# A minibinder interface with a Sphingomonadales phosphatase-like domain protein

The target is a Sphingomonadales protein annotated as a beta-lactamase hydrolase-like protein with a phosphatase-like domain; the sequence here may cover just one domain. Its site consists mostly of loops that mix nonpolar and charged side chains. The binder has 67 residues and four helices.

Target sequence: MAADPEDIVNWQRLDPQTTTSGLLRASDVPLLSAIGVCHVINLAPDDNPLALPDEAGLLAQAGMNYTYIPVPFDAPTEDHYAAFVQALDQADGPVHVHCIANWRVSAFFYRYHRDVLGMADDDARALLERQWTPETSDNPSAPQWARFIASPED

Starting binder sequence: MTKEEAIELLKKIIEIAEEVLEDRKKGKTPSENPKMNELSKNITKSDLKKLRDLGALPFFDYYASSR

Folding the sequences together gives this model.
């Protein structure tokens, strides 16, 4: 059994079929394949200088599917979230989802866990807060994320 | 890495970010930028974790998006 590559930045296993992280390096690609990942979803625009060049090509060479949903960190939208949910629902096997620091990804998964999977809010919140707390972060875009993850009023 | 080395790396990353944005105006993809490819070969997971600990990783994402 291959061990989780926990030295990938901000690595997190959410369940047996789902892993998340920040940025990938080329050497991480075979490590993801080794733990059975069949599909990678990237939420970070690839024009940041830390992006993995030709990520789609590297993943394809390792037998993994790739979905690119570029979410600007200062402007997550409902269309981005809908695409994310659709990509997760269509994945046929273990999925890895990453961005730069696992901040976008953990926030998207908080909504998914709560709203789609019906996870208790405390449990979904605990998973998110291994990475960050948007409501108290001093990042300039944190208010947009706090709104993005807010529970709707009934 | 030392704090001074991390600052030099941050300066290099910002320079590359500006160059990639100019490349995009010319219809080039980020993967065509030689400096971005060199950075990818040289930057380690330990370097990324140091940048994270300094709070720099979310900044680079914000910087690229907001330009």
């Amino acid at each position: 059994m291959a061990a989780d590559p926990e030295d990938i930045v901000n690595w997190q296993r959410l369940d047996p079929q789902t892993t998340t992280s920040g940025l990938l390096r080329a050497s991480d690609v075979p490590l993801l394949s080794a733990i059975g990942v069949c599909h990678v979803i990237n939420l970070a625009p690839d024009d940041n200088p830390l992006a993995l060049p030709d990520e789609a090509g590297l993943l394809a060479q390792a037998g993994m599917n790739y979905t690119y949903i570029p979410v600007p960190f200062d402007a997550p939208t409902e269309d981005h979230y809908a695409a994310f949910v659709q990509a997760l629902d269509q994945a046929d096997g273990p999925v890895h989802v990453h961005c730069i620091a696992n901040w976008r990804v953990s926030a998207f998964f908080y909504r998914y866990h709560r709203d789609v999977l019906g996870m208790a809010d405390d449990d979904a919140r605990a998973l998110l807060e291994r990475q960050w707390t948007p409501e108290t972060s001093d990042n300039p875009s944190a208010p947009q994320w706090a709104r993005f993850i807010a529970s709707p009023e009934d | 890495m030392t704090k001074e080395e991390a600052i030099e790396l941050l300066k290099k990353i910002i320079e590359i970010a500006e160059e990639v944005l100019e490349d995009r105006k010319k219809g080039k993809t980020p993967s065509e930028n030689p400096k971005m490819n060199e950075l990818s070969k040289n930057i380690t997971k330990s370097d990324l974790k140091k940048l994270r600990d300094l709070g720099a990783l979310p900044f680079f994402d914000y910087y690229a998006s907001s330009r």

All structures and changes in binding are computed predictions, with no measurement to confirm them. Each step makes substitutions in the binder and is compared with the best design so far, on which it is built.

## The acidic loop and the central contacts

Step 1 is P30K+D61F. The binder's Pro30, in the loop after helix 1, rests on target Asp46 and Asp47, while its Asp61, in helix 4, touches target Phe73 and Ile100 and forms a salt bridge with Arg104. The modelled interface deteriorates. The variant has no reliable placement; losing the charge that complements Arg104 is a plausible cause.

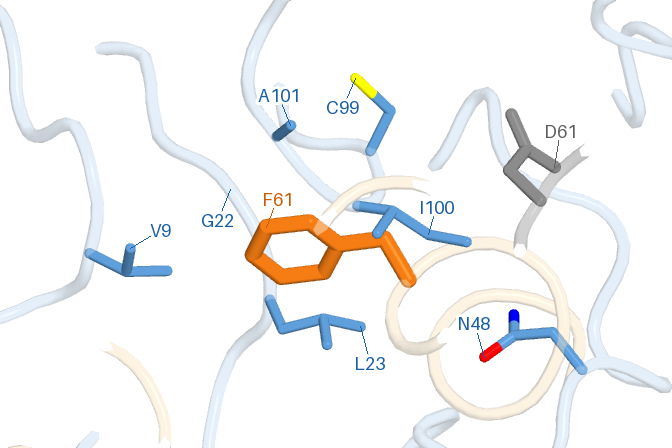
D61F is overlaid on the earlier pose near target Leu23, Asn48 and Ile100, with the old side chain gray, the new one orange and target residues blue. Dashes in these pictures mark polar contacts in a single prediction; the discussion ignores those that don't recur across predictions.

Step 2, P30K+S65M, pairs the same loop substitution with one at helix 4's Ser65, which touches target Pro72 and hydrogen-bonds to the Phe73 backbone. The predicted effect is negative, and the binding geometry is uncertain. Methionine lacks serine's hydroxyl, although P30K could account for both results so far.

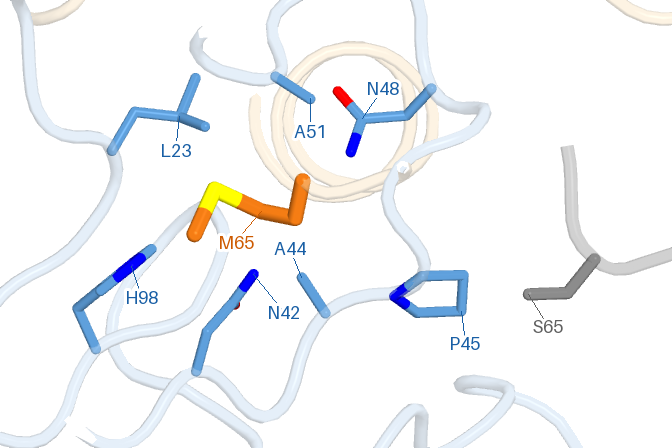
S65M is overlaid on the earlier pose near target Pro45, Asn48 and His98.

In step 3, S31A+L57Y, the binder's loop residue Ser31 only grazes target Pro53 and Asp54, and its helix 4 residue Leu57 brushes a patch including target Leu23, Leu50 and Ile100. By the model, this variant is less likely to bind. No dependable pose emerges, and such light original contacts do not explain the loss.

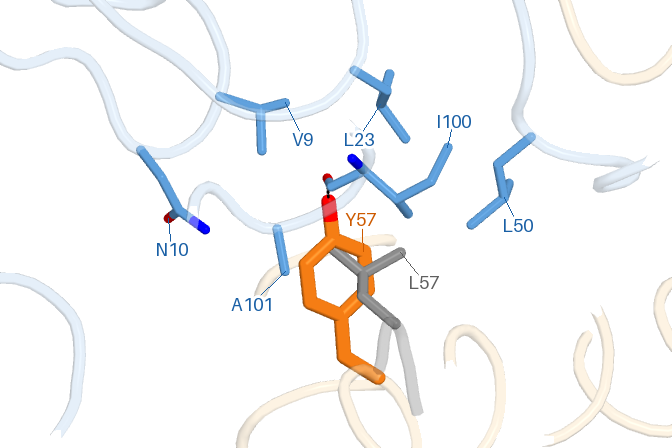
L57Y is shown with target Val9, Leu23, Leu50 and Ile100.

Step 4 is R24K+S46E. Arg24 in binder helix 1 forms a salt bridge with target Asp47, while Ser46 in helix 3 has no lasting target contact. The pair is predicted to stabilize the complex greatly and is carried forward. Lys24 keeps the bridge and also packs against Asp47; Glu46 finds no steady partner.

Elsewhere, binder Pro58 gains a backbone hydrogen bond to target Asn139, binder Asp61 bonds to target Asn48, and binder Met36 trades target Pro49 for Pro53. The binder's Leu39 and Ala64 lose contact with target Pro49 and Asn48, respectively. Lysine may let the binder seat better, but neither substitution is tested alone.

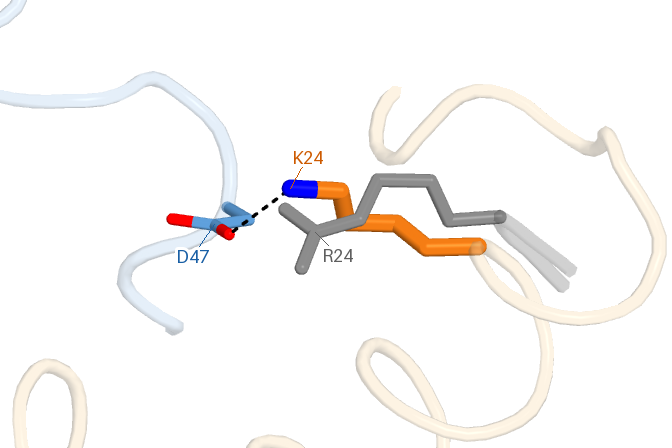
R24K is shown beside target Asp47.

## Helix 4 and the surface around target Pro49

Step 5, P58A+S65K, alters helix 4 twice. Binder Pro58 lies against target Ala101 and Trp103, and binder Ser65 now hydrogen-bonds to target Asp74 and to the backbone of Phe73 and Asp74. The modelled interface deteriorates sharply, leaving no trustworthy pose. Alanine probably covers less nonpolar surface, and lysine may be too long to reproduce serine's bonds.

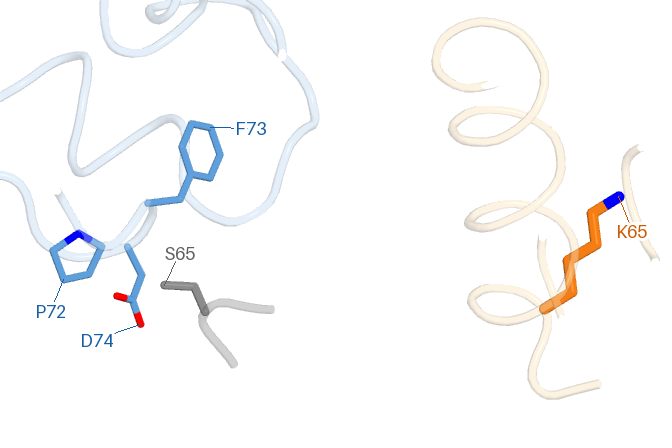
S65K is overlaid on the earlier pose beside target Pro72, Phe73 and Asp74.

Step 6 is P30E+K35L. Binder Pro30 sits on target Asp46 and Asp47, whereas Lys35 in binder helix 2 makes no consistent contact. The predicted effect is strongly negative. New contacts cannot be assigned, but a glutamate beside those aspartates would likely be repelled.

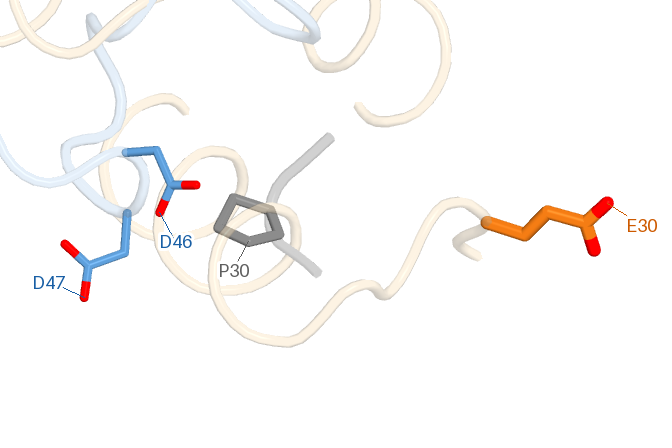
P30E is overlaid on the earlier pose beside target Asp46 and Asp47.

Step 7, A17L+F60W, enlarges helix 1's Ala17, which touches target Pro49, and helix 4's Phe60, which touches target Leu50. The model finds this variant far less likely to bind and cannot place it reliably. Either larger side chain might crowd this target loop.

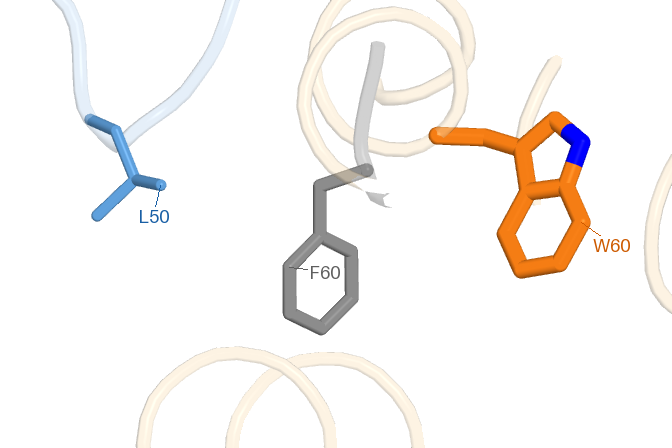
F60W is shown beside target Leu50.

Step 8 is M36L+D61M. Met36 in binder helix 2 covers target Ala51 and Pro53, and binder Asp61 has polar links to target Asn48 and Arg104. The pair is predicted to destabilize the complex severely, with no clear pose. Methionine can replace neither the salt bridge nor, effectively, the hydrogen bond, which may matter more than the change to leucine.

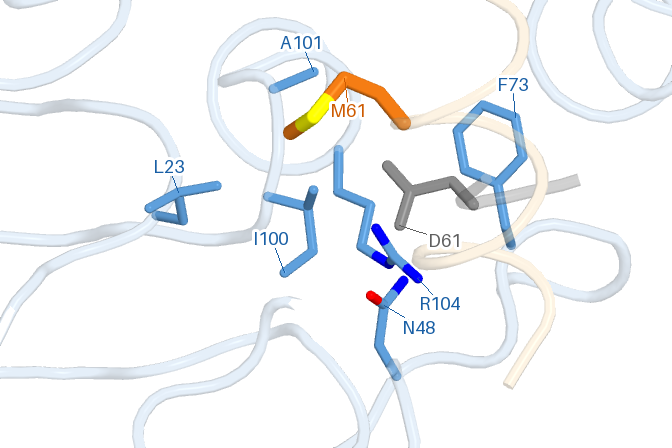
D61M is overlaid on the earlier pose among target Asn48, Phe73, Ile100 and Arg104.

## The target's N-terminal edge

In step 9, I13S+K45M, Ile13 of binder helix 1 starts against target Pro49 and Leu50. Lys45 of helix 3 lies along target Asp7 and Arg25, forming a salt bridge with Asp7. The modelled interface deteriorates. Ser13 reaches only Pro49, and Met45 moves to target Ile8 and Val9. Among other shifts, binder Ile43 picks up target Leu50, while binder Pro58 loses target Ala101 and Asn139. Both the smaller, polar side chain and the missing charge pair could contribute.

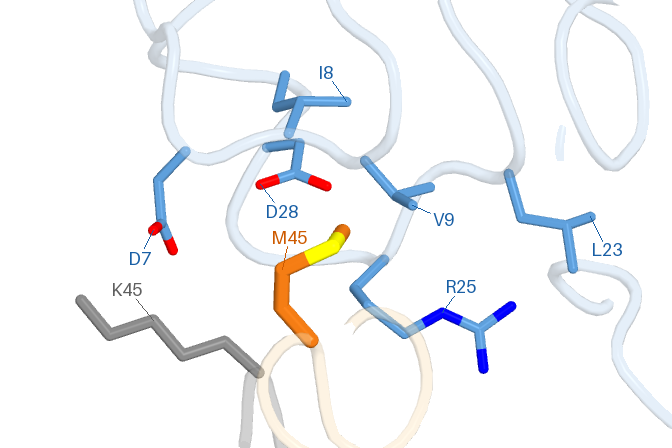
K45M is shown with target Asp7, Ile8, Val9 and Arg25.

## Target Pro140 and the face of binder helix 1

Step 10, L57Y+Y62L, changes the binder's loosely engaged Leu57 and its Tyr62, which rests on target Pro140 from helix 4. Binding becomes much less likely, by the model. Tyr57 meets target Ala101, but Leu62 has no stable partner. Despite added packing on target Pro49 and Leu50, binder Pro58 leaves target Ala101 and Trp103, and binder Arg52 stops packing on target Asn10. Tyr57 may displace Pro58, and leucine may fall short of Pro140.

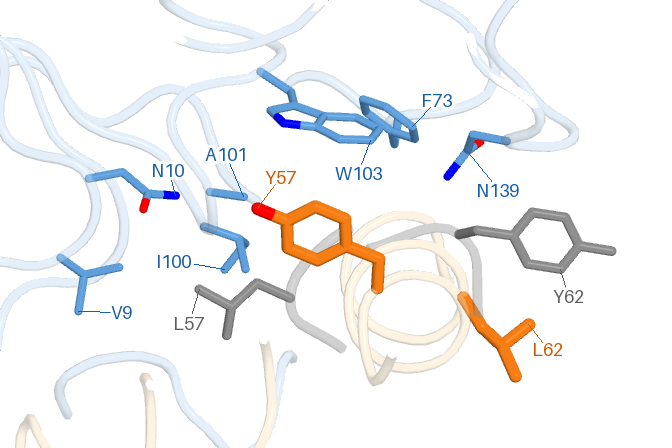
L57Y+Y62L is shown with target Phe73, Ala101, Trp103 and Asn139.

Step 11 is A17V+Y62S, at binder residues that touch target Pro49 and Pro140, respectively. The predicted effect is large and negative, and the pose is unresolved. Aromatic rings stack well on proline, so serine probably gives up useful packing; valine's branch may also fit poorly.

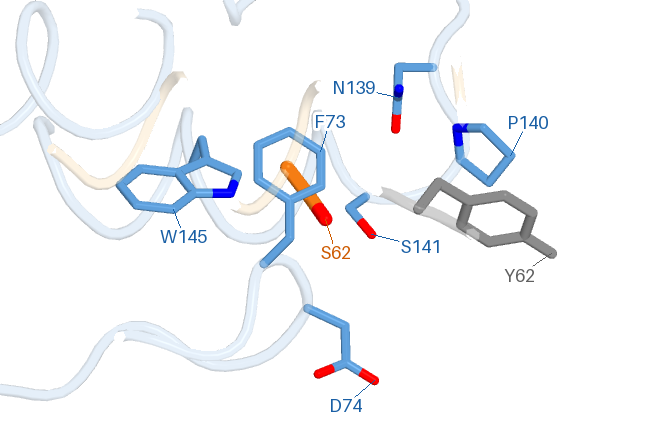
Y62S is overlaid on the earlier pose near target Phe73, Pro140 and Trp145.

Step 12, Y62L+S65K, replaces the binder's ring on target Pro140 and its hydroxyl at target Phe73 and Asp74. The modelled interface deteriorates greatly, with no credible arrangement remaining. Helix 4 plausibly loses packing and hydrogen bonds together, consistent with steps 5 and 10.

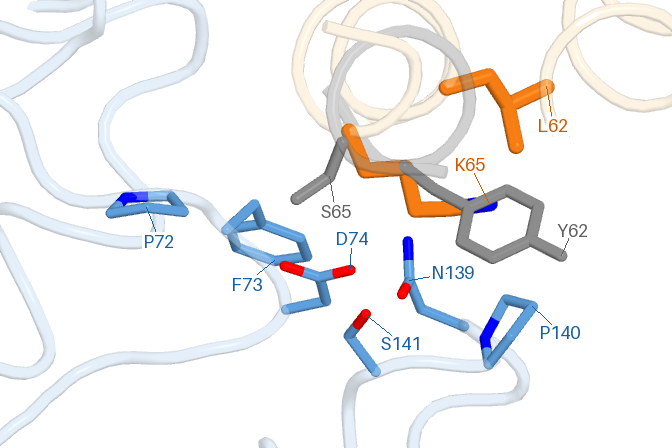
Y62L+S65K is shown with target Phe73, Asp74 and Pro140.

Step 13, A17T+Y62Q, puts polar side chains where binder Ala17 and Tyr62 meet the target's prolines. This is predicted to destabilize the complex heavily. The new contacts are uncertain, but both replacements seem poor matches for nonpolar proline rings.

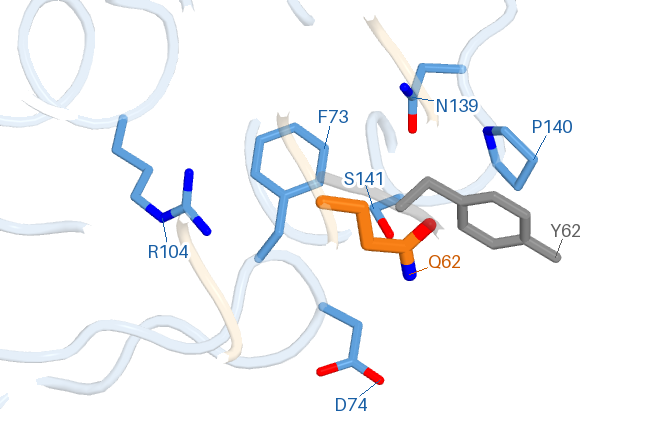
Y62Q is overlaid on the earlier pose near target Phe73, Asn139 and Pro140.

Step 14, I13T+I16L, stays within binder helix 1, where Ile13 and Ile16 share target Pro49 and Ile13 also reaches target Leu50. The model rates binding as far less likely and settles on no firm pose. Threonine, like serine earlier, probably offers too little nonpolar surface, and leucine's different branching may add to the loss.

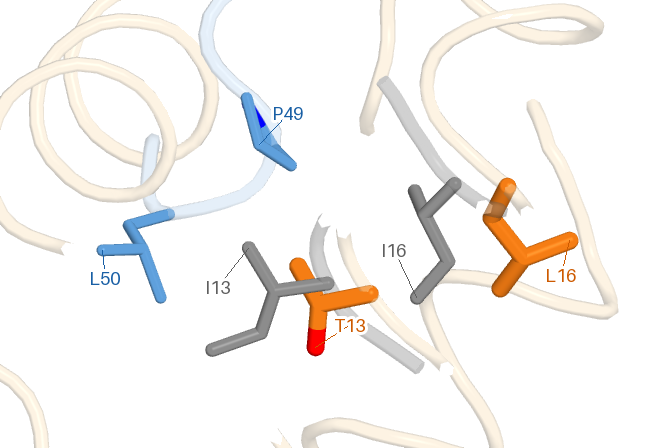
I13T+I16L is overlaid on the earlier pose beside target Pro49 and Leu50.

Step 15 is I16F+Y62S, replacing binder Ile16 on target Pro49 and binder Tyr62 on target Pro140. A strongly negative effect is predicted, without a reliable geometry. Phenylalanine may be too bulky, though the missing tyrosine ring could be reason enough.

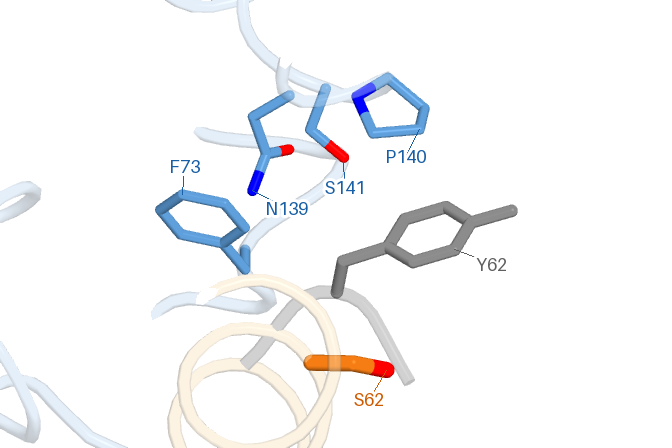
Y62S is overlaid on the earlier pose near target Asn139, Pro140 and Ser141.

## Binder helices 3 and 4

Step 16, F59A+F60I, replaces neighboring rings in binder helix 4: Phe59 skims target Asn139, and Phe60 contacts target Leu50. The modelled interface improves, and both substitutions join the best design so far. Ala59 still only skims Asn139, while Ile60 reaches target Pro49 as well as Leu50, and binder Met36 regains Pro49. A compact branched side chain may suit this loop better, although the contribution of F59A cannot be separated.

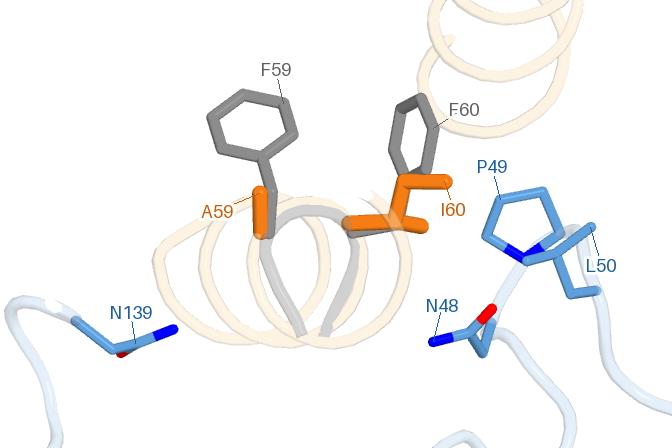
F59A+F60I is shown with target Pro49, Leu50 and Asn139.

Step 17, I60V+D61S, shortens binder Ile60, on target Pro49 and Leu50, and binder Asp61, linked to target Asn48 and Arg104. The complex is predicted to be greatly destabilized, and its arrangement is unclear. Like phenylalanine and methionine, serine lacks the negative charge, suggesting a shared cause; valine may also loosen the packing.

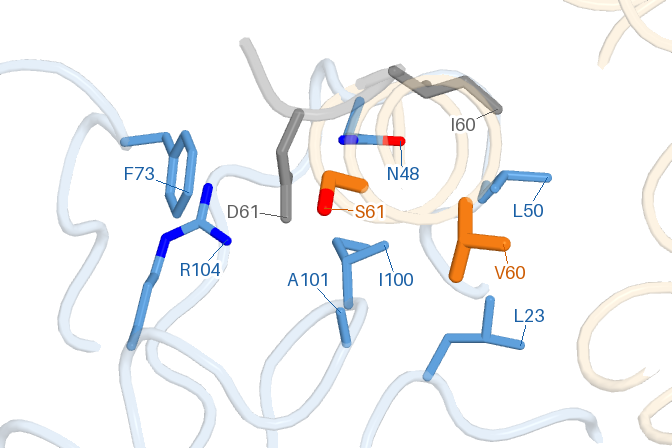
I60V+D61S is overlaid on the earlier pose near target Asn48, Leu50 and Arg104.

Step 18 is K45R+S65H. Binder Lys45 now touches target Asp7 and the like-charged Arg25, while binder Ser65 bonds to target Phe73 and Asp74. By the model, the variant is much less likely to bind. Arg45 forms a salt bridge with target Asp28, and His65 shifts to target Pro45. Binder Pro58 loses its bond to target Asn139, and target Pro49 exchanges binder Ile60 for Leu39. The new bridge apparently cannot offset the lost hydrogen bonds.

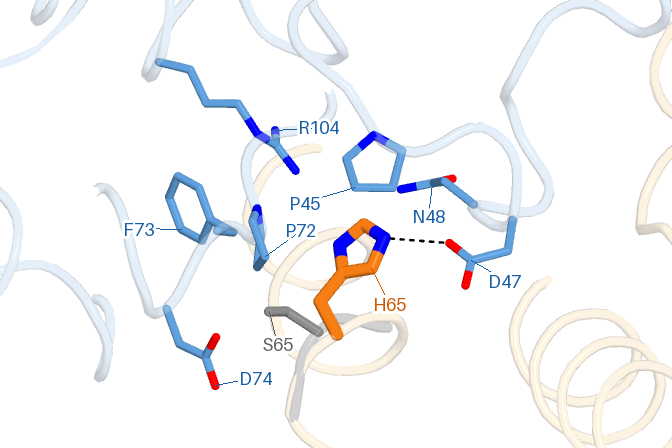
S65H is shown with target Pro45, Phe73 and Asp74.

Step 19, R52H+D61F, changes helix 3's Arg52, which leans on target Asn10, and again replaces the binder's partner for target Arg104. The modelled interface deteriorates severely and yields no convincing pose. Loss of Asp61's charge is again a likely factor, and histidine may not reach Asn10.

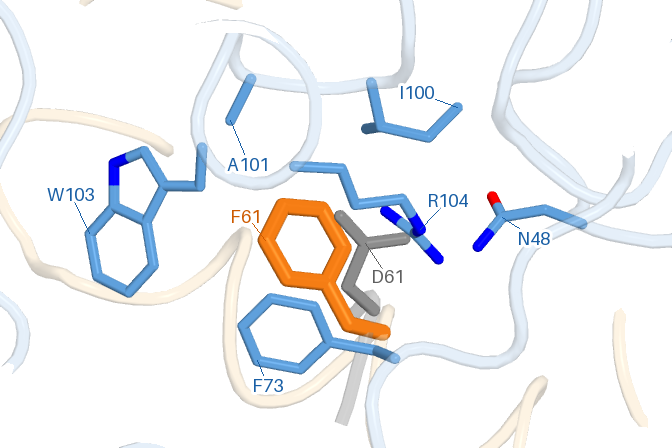
D61F is shown among target Asn48, Phe73, Ile100 and Arg104.

## The whole interface

The best design overall carries R24K+S46E+F59A+F60I, from steps 4 and 16. By the model, it is far more likely to bind than the start, and its interface is predicted with confidence.

Final binder sequence: MTKEEAIELLKKIIEIAEEVLEDKKKGKTPSENPKMNELSKNITKEDLKKLRDLGALPAIDYYASSR

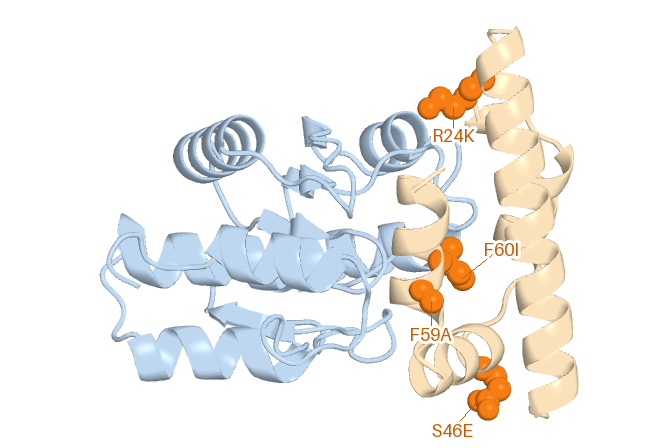
The final complex shows the target in pale blue, the binder in pale orange and side chains that differ from the start as orange spheres.

The predictions favor a binder that surrounds target Pro49 and Leu50 with closely fitting nonpolar side chains: Ile13, Ile16, a small Ala17, Met36 and Ile60. Beside them, the binder's Lys24 supplies a positive charge for target Asp47, and its Pro30 covers target Asp46 and Asp47. From helix 3, Lys45, Leu48 and Arg52 line the target's N-terminal edge.

On helix 4, the favored pattern is Pro58 against target Ala101 and Trp103, an acidic Asp61 for target Arg104 and Asn48, an aromatic Tyr62 on target Pro140, and a small, hydroxyl-bearing Ser65 at the backbone of target Phe73 and Asp74. Binder position 59 appears not to need a ring.

Because substitutions come in pairs, these preferences for single positions are inferences. In the binder, the predictions argue against small polar residues at 13, extra bulk at 17 or 65, a charge at 30, a neutral residue at 61, and removing the ring at 62.